Client: The target is a DUF1801 domain-containing protein from Thalassolituus.

Target sequence: MSKHWTPVTERHLAAMLRHAEQQMDPALHQIWQLIRLPLPELWQQHPWGDEGCGFWVVAVFGKTCVYFNDISQGFNSSIFMSWGHIEDYQTHTDALDVHLERLFQSHPDLTSAAN

Starting binder: SELTKYEINLRPLRLMIELIERYDSMSEEDKKLFQIIKKEQRKNFIEQNPNEGDISEDIREFAEEVFKRFD

This is the structural model for those sequences.
Amino acid sequence: MSKHWTPVTERHLAAMLRHAEQQMDPALHQIWQLIRLPLPELWQQHPWGDEGCGFWVVAVFGKTCVYFNDISQGFNSSIFMSWGHIEDYQTHTDALDVHLERLFQSHPDLTSAAN
Amino acid sequence: SELTKYEINLRPLRLMIELIERYDSMSEEDKKLFQIIKKEQRKNFIEQNPNEGDISEDIREFAEEVFKRFD
């Protein structure tokens, strides 16, 4: 009963990202290619990320980071106030492409330019 | 520490630098997206470093050069 969750491996995360990219329509894929981190980064999040030593952040847009939630096994977003620290946590998660579509509904100028 | 803070403050600039390096090969649609993304990244960088002492003068000057590219 002492084992804590750990972040997925970089290889497993890369496979998840490749799968999600295959599901993206062209406009979403364009935006994704410009906001994704060159390499995912493990950021701290208190308290939910503490047991696993952080969550993987895969993209940044403005004040928003997109992270993989190992506890819920899906993607969500949070604001961040300093690089490397995720401010919020939500149990609800989705596949990356589904989450990104929802995220960008609040950024209509971005989605308009992608057409 | 100062080294850690310096490294952290450079990461947002490295993302923009990689996009800048690709700019000439972008489609017109990607260039429009680039401008929107650059604006948001610049805004966030300023908001995360509001005080003069938060980052070194050299980093601030370099950031200004980065965010001016392709205006």
């Amino acid at each position: 009963m002492s084992k804590h969750w750990t972040p997925v491996t970089e290889r497993h995360l890369a496979a998840m990202l490749r799968h999600a990219e295959q599901q993206m329509d062209p406009a979403l894929h364009q935006i994704w290619q410009l906001i994704r981190l060159p390499l995912p980064e493990l950021w701290q999040q208190h308290p939910w990320g503490d047991e696993g030593c952080g969550f993987w952040v895969v993209a940044v847009f403005g004040k928003t980071c997109v992270y993989f939630n190992d506890i819920s096994q899906g993607f969500n977003s949070s604001i961040f106030m300093s690089w490397g620290h995720i401010e919020d946590y939500q149990t609800h998660t989705d596949a990356l492409d589904v989450h990104l579509e929802r995220l960008f509904q609040s950024h209509p100028d971005l989605t308009s330019a992608a057409n | 520490s100062e080294l850690t803070k310096y490294e952290i403050n450079l990461r947002p600039l490295r993302l923009m630098i990689e996009l800048i390096e690709r700019y000439d090969s972008m489609s017109e649609e990607d260039k429009k997206l680039f401008q929107i993304i650059k604006k948001e990244q610049r805004k966030n960088f300023i908001e995360q470093n509001p005080n003069e002492g938060d980052i070194s003068e050299d980093i601030r000057e370099f950031a200004e050069e980065v965010f001016k590219r392709f205006d």

Consultant: Every structure and binding outcome here is computed, with no measured affinity behind it.

Client: What does E18->V/L19->Y/N44->D do to the binder?

Consultant: It is predicted to diminish binding sharply. In the parent, E18 and L19 on the first helix rest against target P38 and L34, while N44 on the second hydrogen-bonds to the backbone of target G62. The variant has no reliable bound arrangement, so I cannot say which substitution is responsible. The starting design remains the parent.

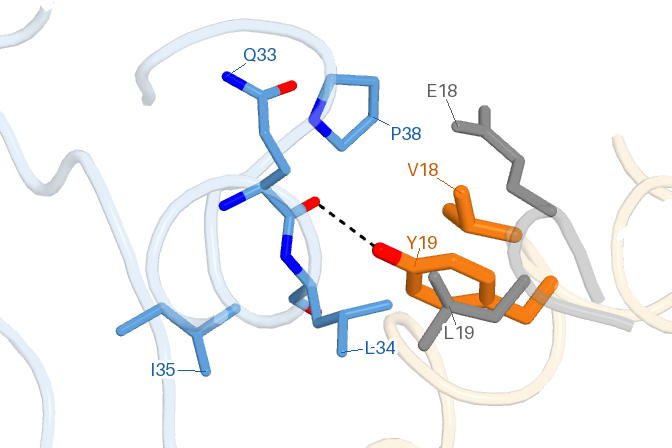
Binder L19->Y and E18->V beside target Q33, L34, I35 and P38, with old side chains gray, new ones orange and target residues blue. These views use one predicted model apiece and draw its polar contacts as dashes; the text follows the consensus of the predictions, so the two can differ.

Client: And R22->S alone?

Consultant: The modelled interaction gets much weaker, and we keep arginine. R22, on the first helix, only grazes target Q33 and L34, yet with serine the binder cannot be placed with confidence. Such light contact does not explain so large an effect.

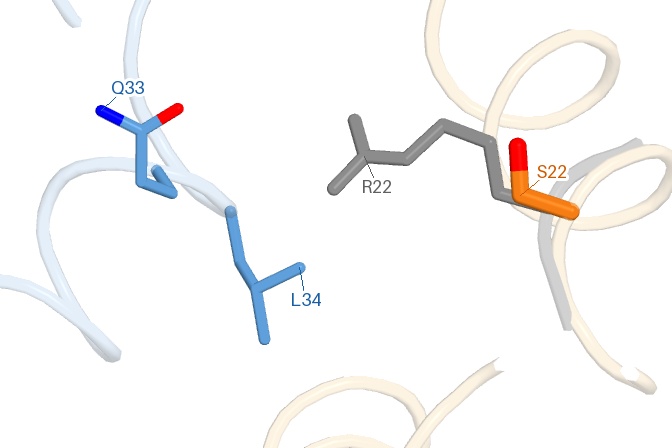
R22->S near target Q33 and L34, with the variant superimposed on the parent's pose.

Client: How about L15->I/E29->N/F34->Q?

Consultant: That variant is predicted to bind far worse. Binder L15 normally nestles against target L37, P38 and W83, whereas E29 and F34 merely brush the target. Isoleucine branches closer to the backbone and may fit that patch poorly, but without a dependable model of the complex, this is conjecture.

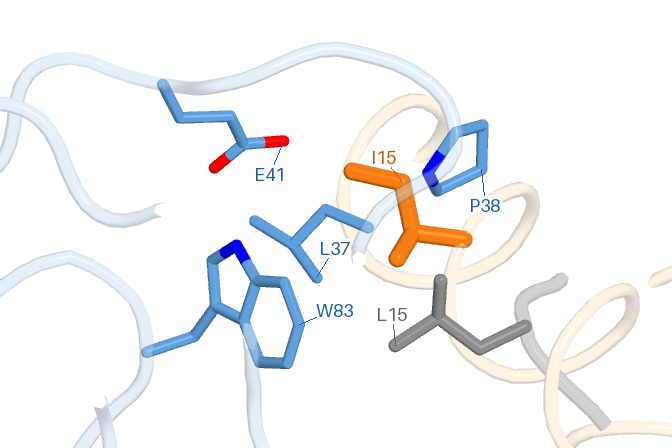
L15->I among target L37, P38, E41 and W83.

Client: What happens with R11->L/E29->K/I36->V?

Consultant: Predicted binding falls steeply, and the binder's placement is again uncertain. The parent's R11 forms a salt bridge with target E41, which leucine cannot make. Valine also shortens the side chain meeting target D109 and L110, and lysine reverses a charge at the rim. Any of these could contribute.

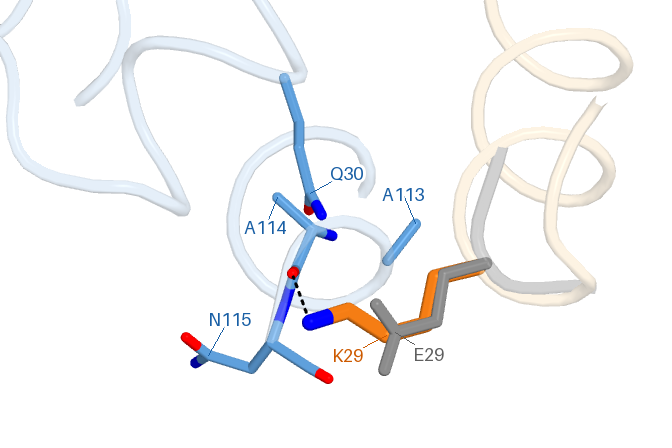
E29->K near target Q30, A113, A114 and N115.

Client: What about P12->A/L15->M/D30->N?

Consultant: The modelled interaction gets weaker. A12 still touches target W83, but M15 lies against target I35 and V60 instead of L37, P38 and W83. N30 lacks the aspartate's hydrogen bond to target Q30. Binder I37 and E40 also leave target F61, suggesting a shift that new contacts elsewhere do not repay. The parent stays.

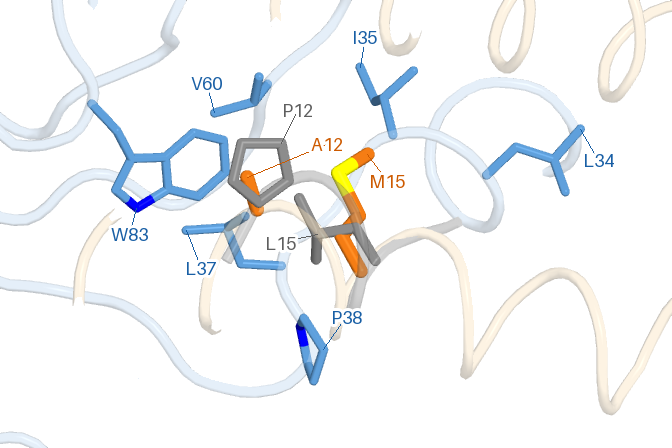
L15->M and P12->A with target L34, I35, L37, P38, V60 and W83.

Client: And M26->A/S27->D/L33->M?

Consultant: This is predicted to diminish binding, so it is set aside. M26 and S27 lie in a binder loop that skims the target. L33, on the second helix, sits among target Q30, I31, L34, L110, A113 and A114. Flexible methionine might fill that largely nonpolar site less snugly, though the variant's position is too uncertain to tell.

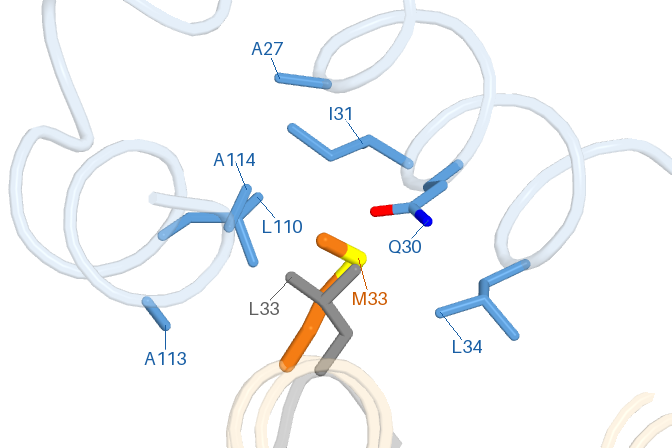
L33->M amid target A27, Q30, I31, L34, L110, A113 and A114.

Client: How does L33->I/I37->V/Q41->H fare?

Consultant: It is predicted to boost binding greatly and becomes the parent. I33 keeps the leucine's neighbors except target L110. The smaller V37 gives up target L34 and I35 but holds F61. H41 preserves glutamine's hydrogen bond to the target G62 backbone and adds packing against V60 and F61. Binder L15 now reaches target V60, and M26 settles onto target L34. Compact side chains plus a ring may seat the helix better, but no single substitution can take the credit.

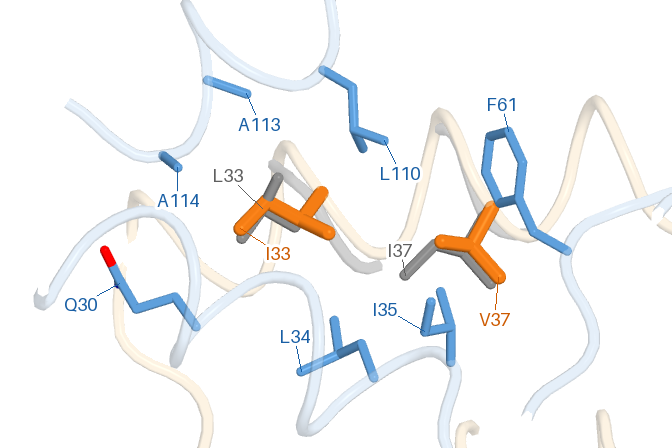
L33->I and I37->V with target Q30, L34, I35, F61, L110, A113 and A114.

Client: From there, what does L15->I/I33->L/Q48->E do?

Consultant: The modelled interaction weakens greatly. Of the isoleucine's contacts at position 33, leucine retains only target L34. I15 trades target V60 for W83, and E48 moves from target M81 to W83. Binder I36 loses target D109 and L110, while binder R22 approaches the likewise positive target R36. Poorer seating of the second helix is a plausible cause, and we keep the parent.

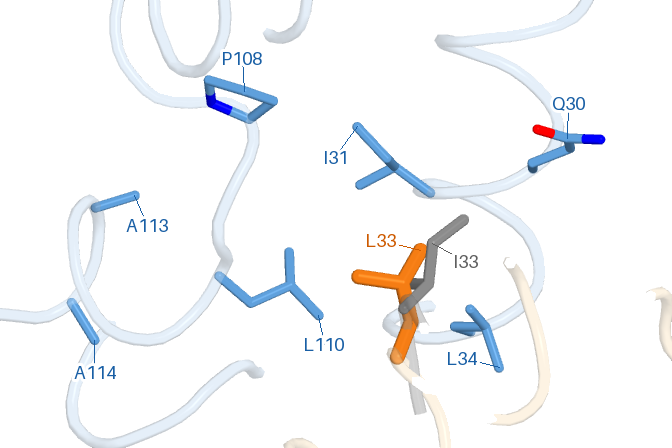
I33->L with target Q30, I31, L34, P108, L110, A113 and A114.

Client: And E18->S?

Consultant: Predicted binding is essentially unchanged. Glutamate leans on target P38, whereas the shorter serine hardly reaches it, so that contact seems to contribute little. The parent keeps E18.

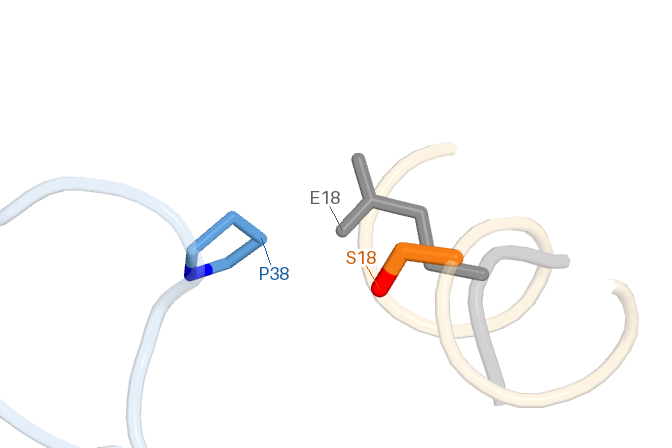
E18->S beside target P38.

Client: What about L19->F/I36->L/Q48->M?

Consultant: The variant is predicted to bind much worse and is dropped. F19 still meets target L34, and L36 still meets target D109 and L110. M48 shifts to target W83 and cannot make glutamine's side-chain hydrogen bond to the M81 backbone. Binder D30 also loses its bond to target Q30. The added hydrophobic bulk apparently fails to make up for those polar links.

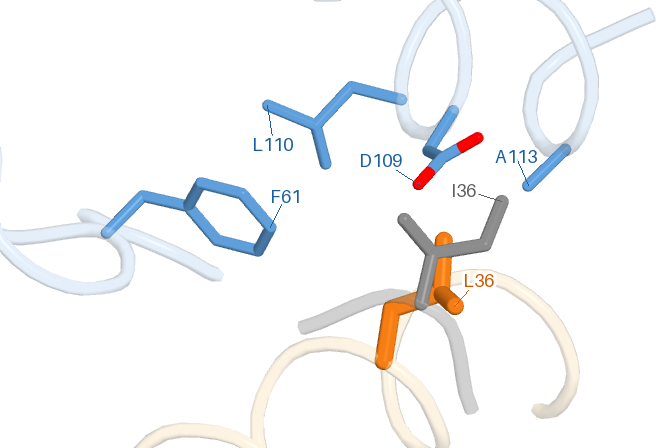
I36->L with target F61, D109, L110 and A113.

Client: What does R11->V do on its own?

Consultant: It is predicted to diminish binding severely. Valine still touches target W83, but the salt bridge to target E41 disappears, and binder H41 comes away from target V60 and F61. This lone substitution shows that the predictions depend heavily on R11, probably because its long, charged side chain serves both E41 and W83. Arginine stays.

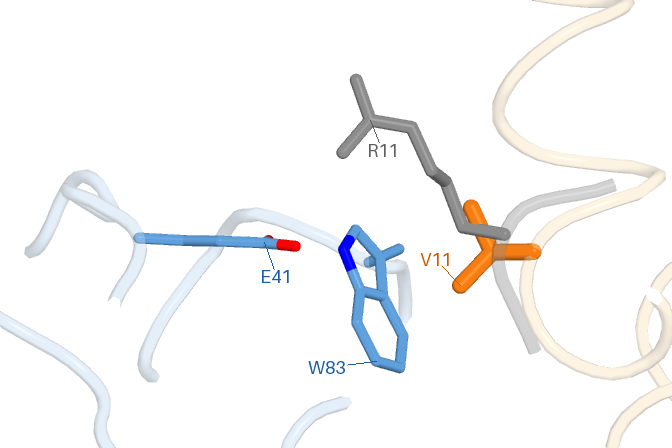
R11->V beside target E41 and W83.

Client: How about E40->Y/N44->Q/Q48->F?

Consultant: The modelled interaction becomes far weaker, so the parent stands. Locally the fit looks good: Y40 keeps target F61, adds G62 and L110, and hydrogen-bonds to D109. Q44 retains the bond to the target G62 backbone, and F48 spreads over target F80, M81 and S82, though without a hydrogen bond. However, binder P12 leaves target W83 and D30 loses its bond to target Q30. The larger side chains may displace the rest of the binder.

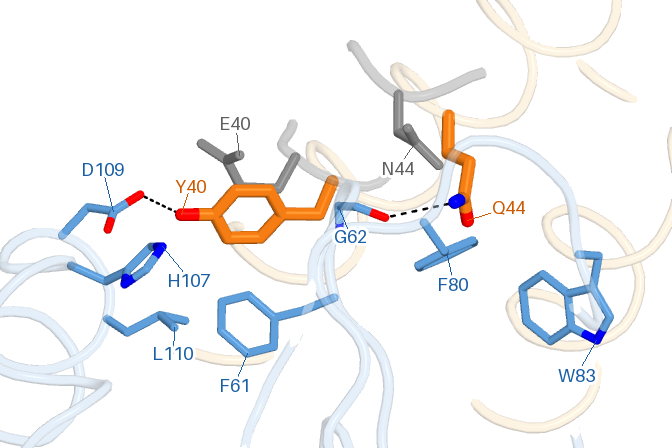
N44->Q and E40->Y with target F61, G62, F80, W83, H107, D109 and L110.

Client: And R11->S/I33->L/Q48->I?

Consultant: That one is predicted to bind far worse than the parent. S11 hydrogen-bonds to target E41 and touches W83, but offers no charge pairing. L33 meets target L34 and L110 while losing Q30, I31, A113 and A114. I48 swaps the bond to target M81 for packing on W83. Losing arginine could be enough, though the other substitutions may add to the cost.

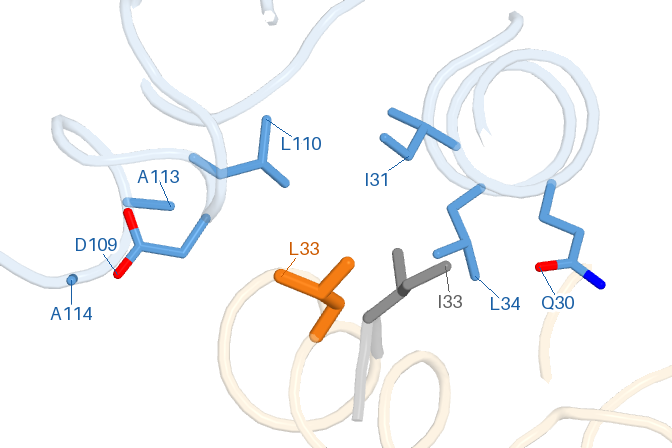
I33->L with target Q30, I31, L34, D109, L110, A113 and A114.

Client: What comes of R11->Y/E29->D/V37->L?

Consultant: Predicted binding drops sharply, leaving the parent in place. Y11 lies against target F80 and W83 with no salt bridge to E41. D29 gains a hydrogen bond to target N115, while L37 leaves target F61 for L34 and I35. Binder P12 and L15 lose packing too. An aromatic ring seems no replacement for arginine's charge, although it is not tested alone here.

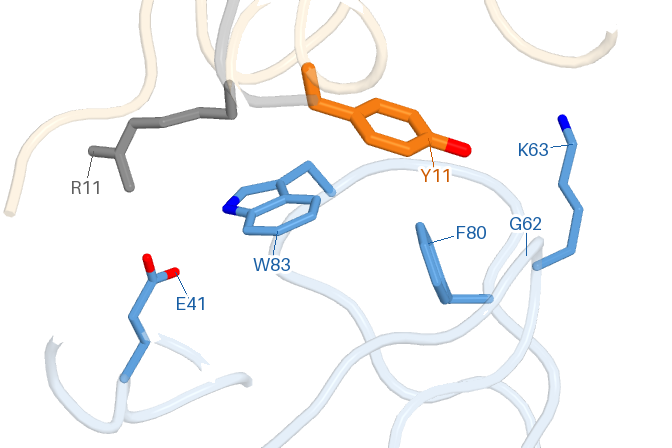
R11->Y with target E41, G62, K63, F80 and W83.

Client: What about E2->V?

Consultant: The modelled interaction stays about the same. Position 2 is in the loop at the binder's N-terminus, and neither side chain makes a lasting contact with the target. We keep E2.

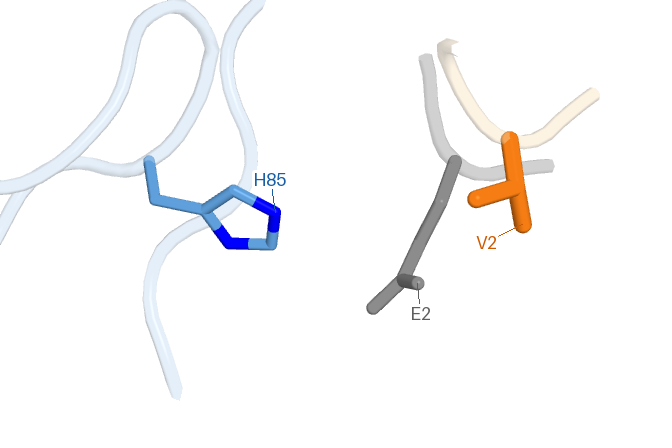
E2->V with target H85.

Client: And I8->Q?

Consultant: This variant is predicted to bind better and becomes the parent. Isoleucine, early in the first helix, only brushes target S82 and W83, whereas glutamine packs against W83. Its longer reach and flat amide may suit an exposed tryptophan. The gain comes even though binder L15 loses target V60 and H41 loses its bond to the target G62 backbone, so neither contact appears essential.

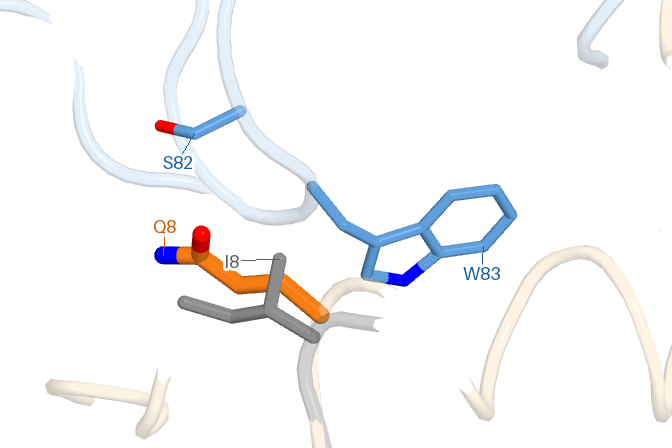
I8->Q beside target S82 and W83.

Client: How does I36->Y do?

Consultant: It is predicted to diminish binding. Tyrosine keeps target D109 and L110 and hydrogen-bonds to H107, but gives up isoleucine's contact with F61. Binder V37 and E40 lose target F61 as well. The bulky ring probably pushes the helix off that residue, a cost that outweighs the new bond and the restored link from binder H41 to target G62. I36 stays.

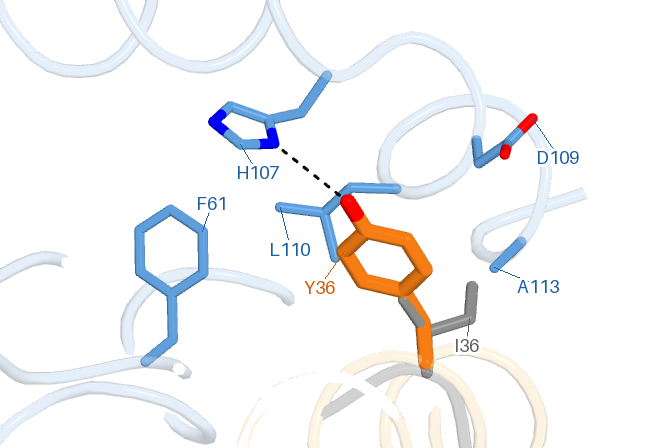
I36->Y with target F61, H107, D109, L110 and A113.

Client: Which design comes out best overall?

Consultant: The one carrying I8->Q/L33->I/I37->V/Q41->H. It is predicted to bind far better than the starting design, with a confidently modelled interface.

Its sequence is: SELTKYEQNLRPLRLMIELIERYDSMSEEDKKIFQIVKKEHRKNFIEQNPNEGDISEDIREFAEEVFKRFD

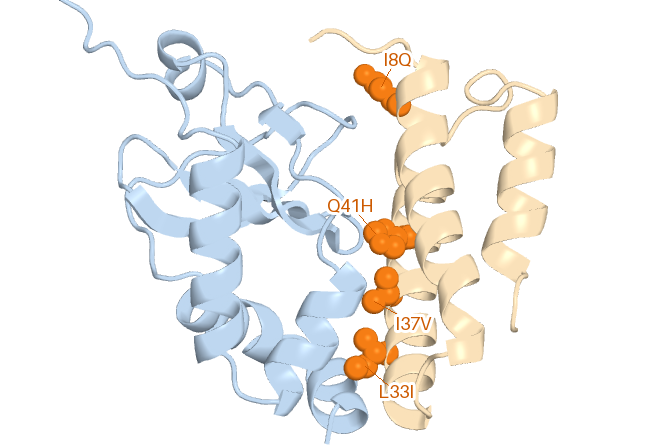
The whole final complex, with the target pale blue, the binder pale orange and side chains differing from the start as orange spheres.

Client: So what does this target want from a binder?

Consultant: On the first helix, the predictions favor arginine at position 11 to pair with target E41, with Q8, R11 and P12 gathered around target W83. They favor keeping L15 against target L37 and P38, L19 against target L34, and R22, which in the best design hydrogen-bonds to the target Q33 backbone.

On the second helix, they favor compact, branched hydrophobic side chains: I33 in the site around target I31, L34, A113 and A114, and I36 and V37 against target F61, joined there by E40 and the ring of H41. Polar residues flank this patch, with D30 bonding to target Q30, and N44 and Q48 to the target backbone at G62, F80 and M81. Apart from position 36, these second-helix preferences rest on combined substitutions and are less certain.

Binder positions 2 and 18 tolerate valine and serine, respectively. The predictions argue against removing R11 or R22, placing tyrosine at 36, or accepting extra bulk for a local contact when it costs the binder its hold on target F61 or W83.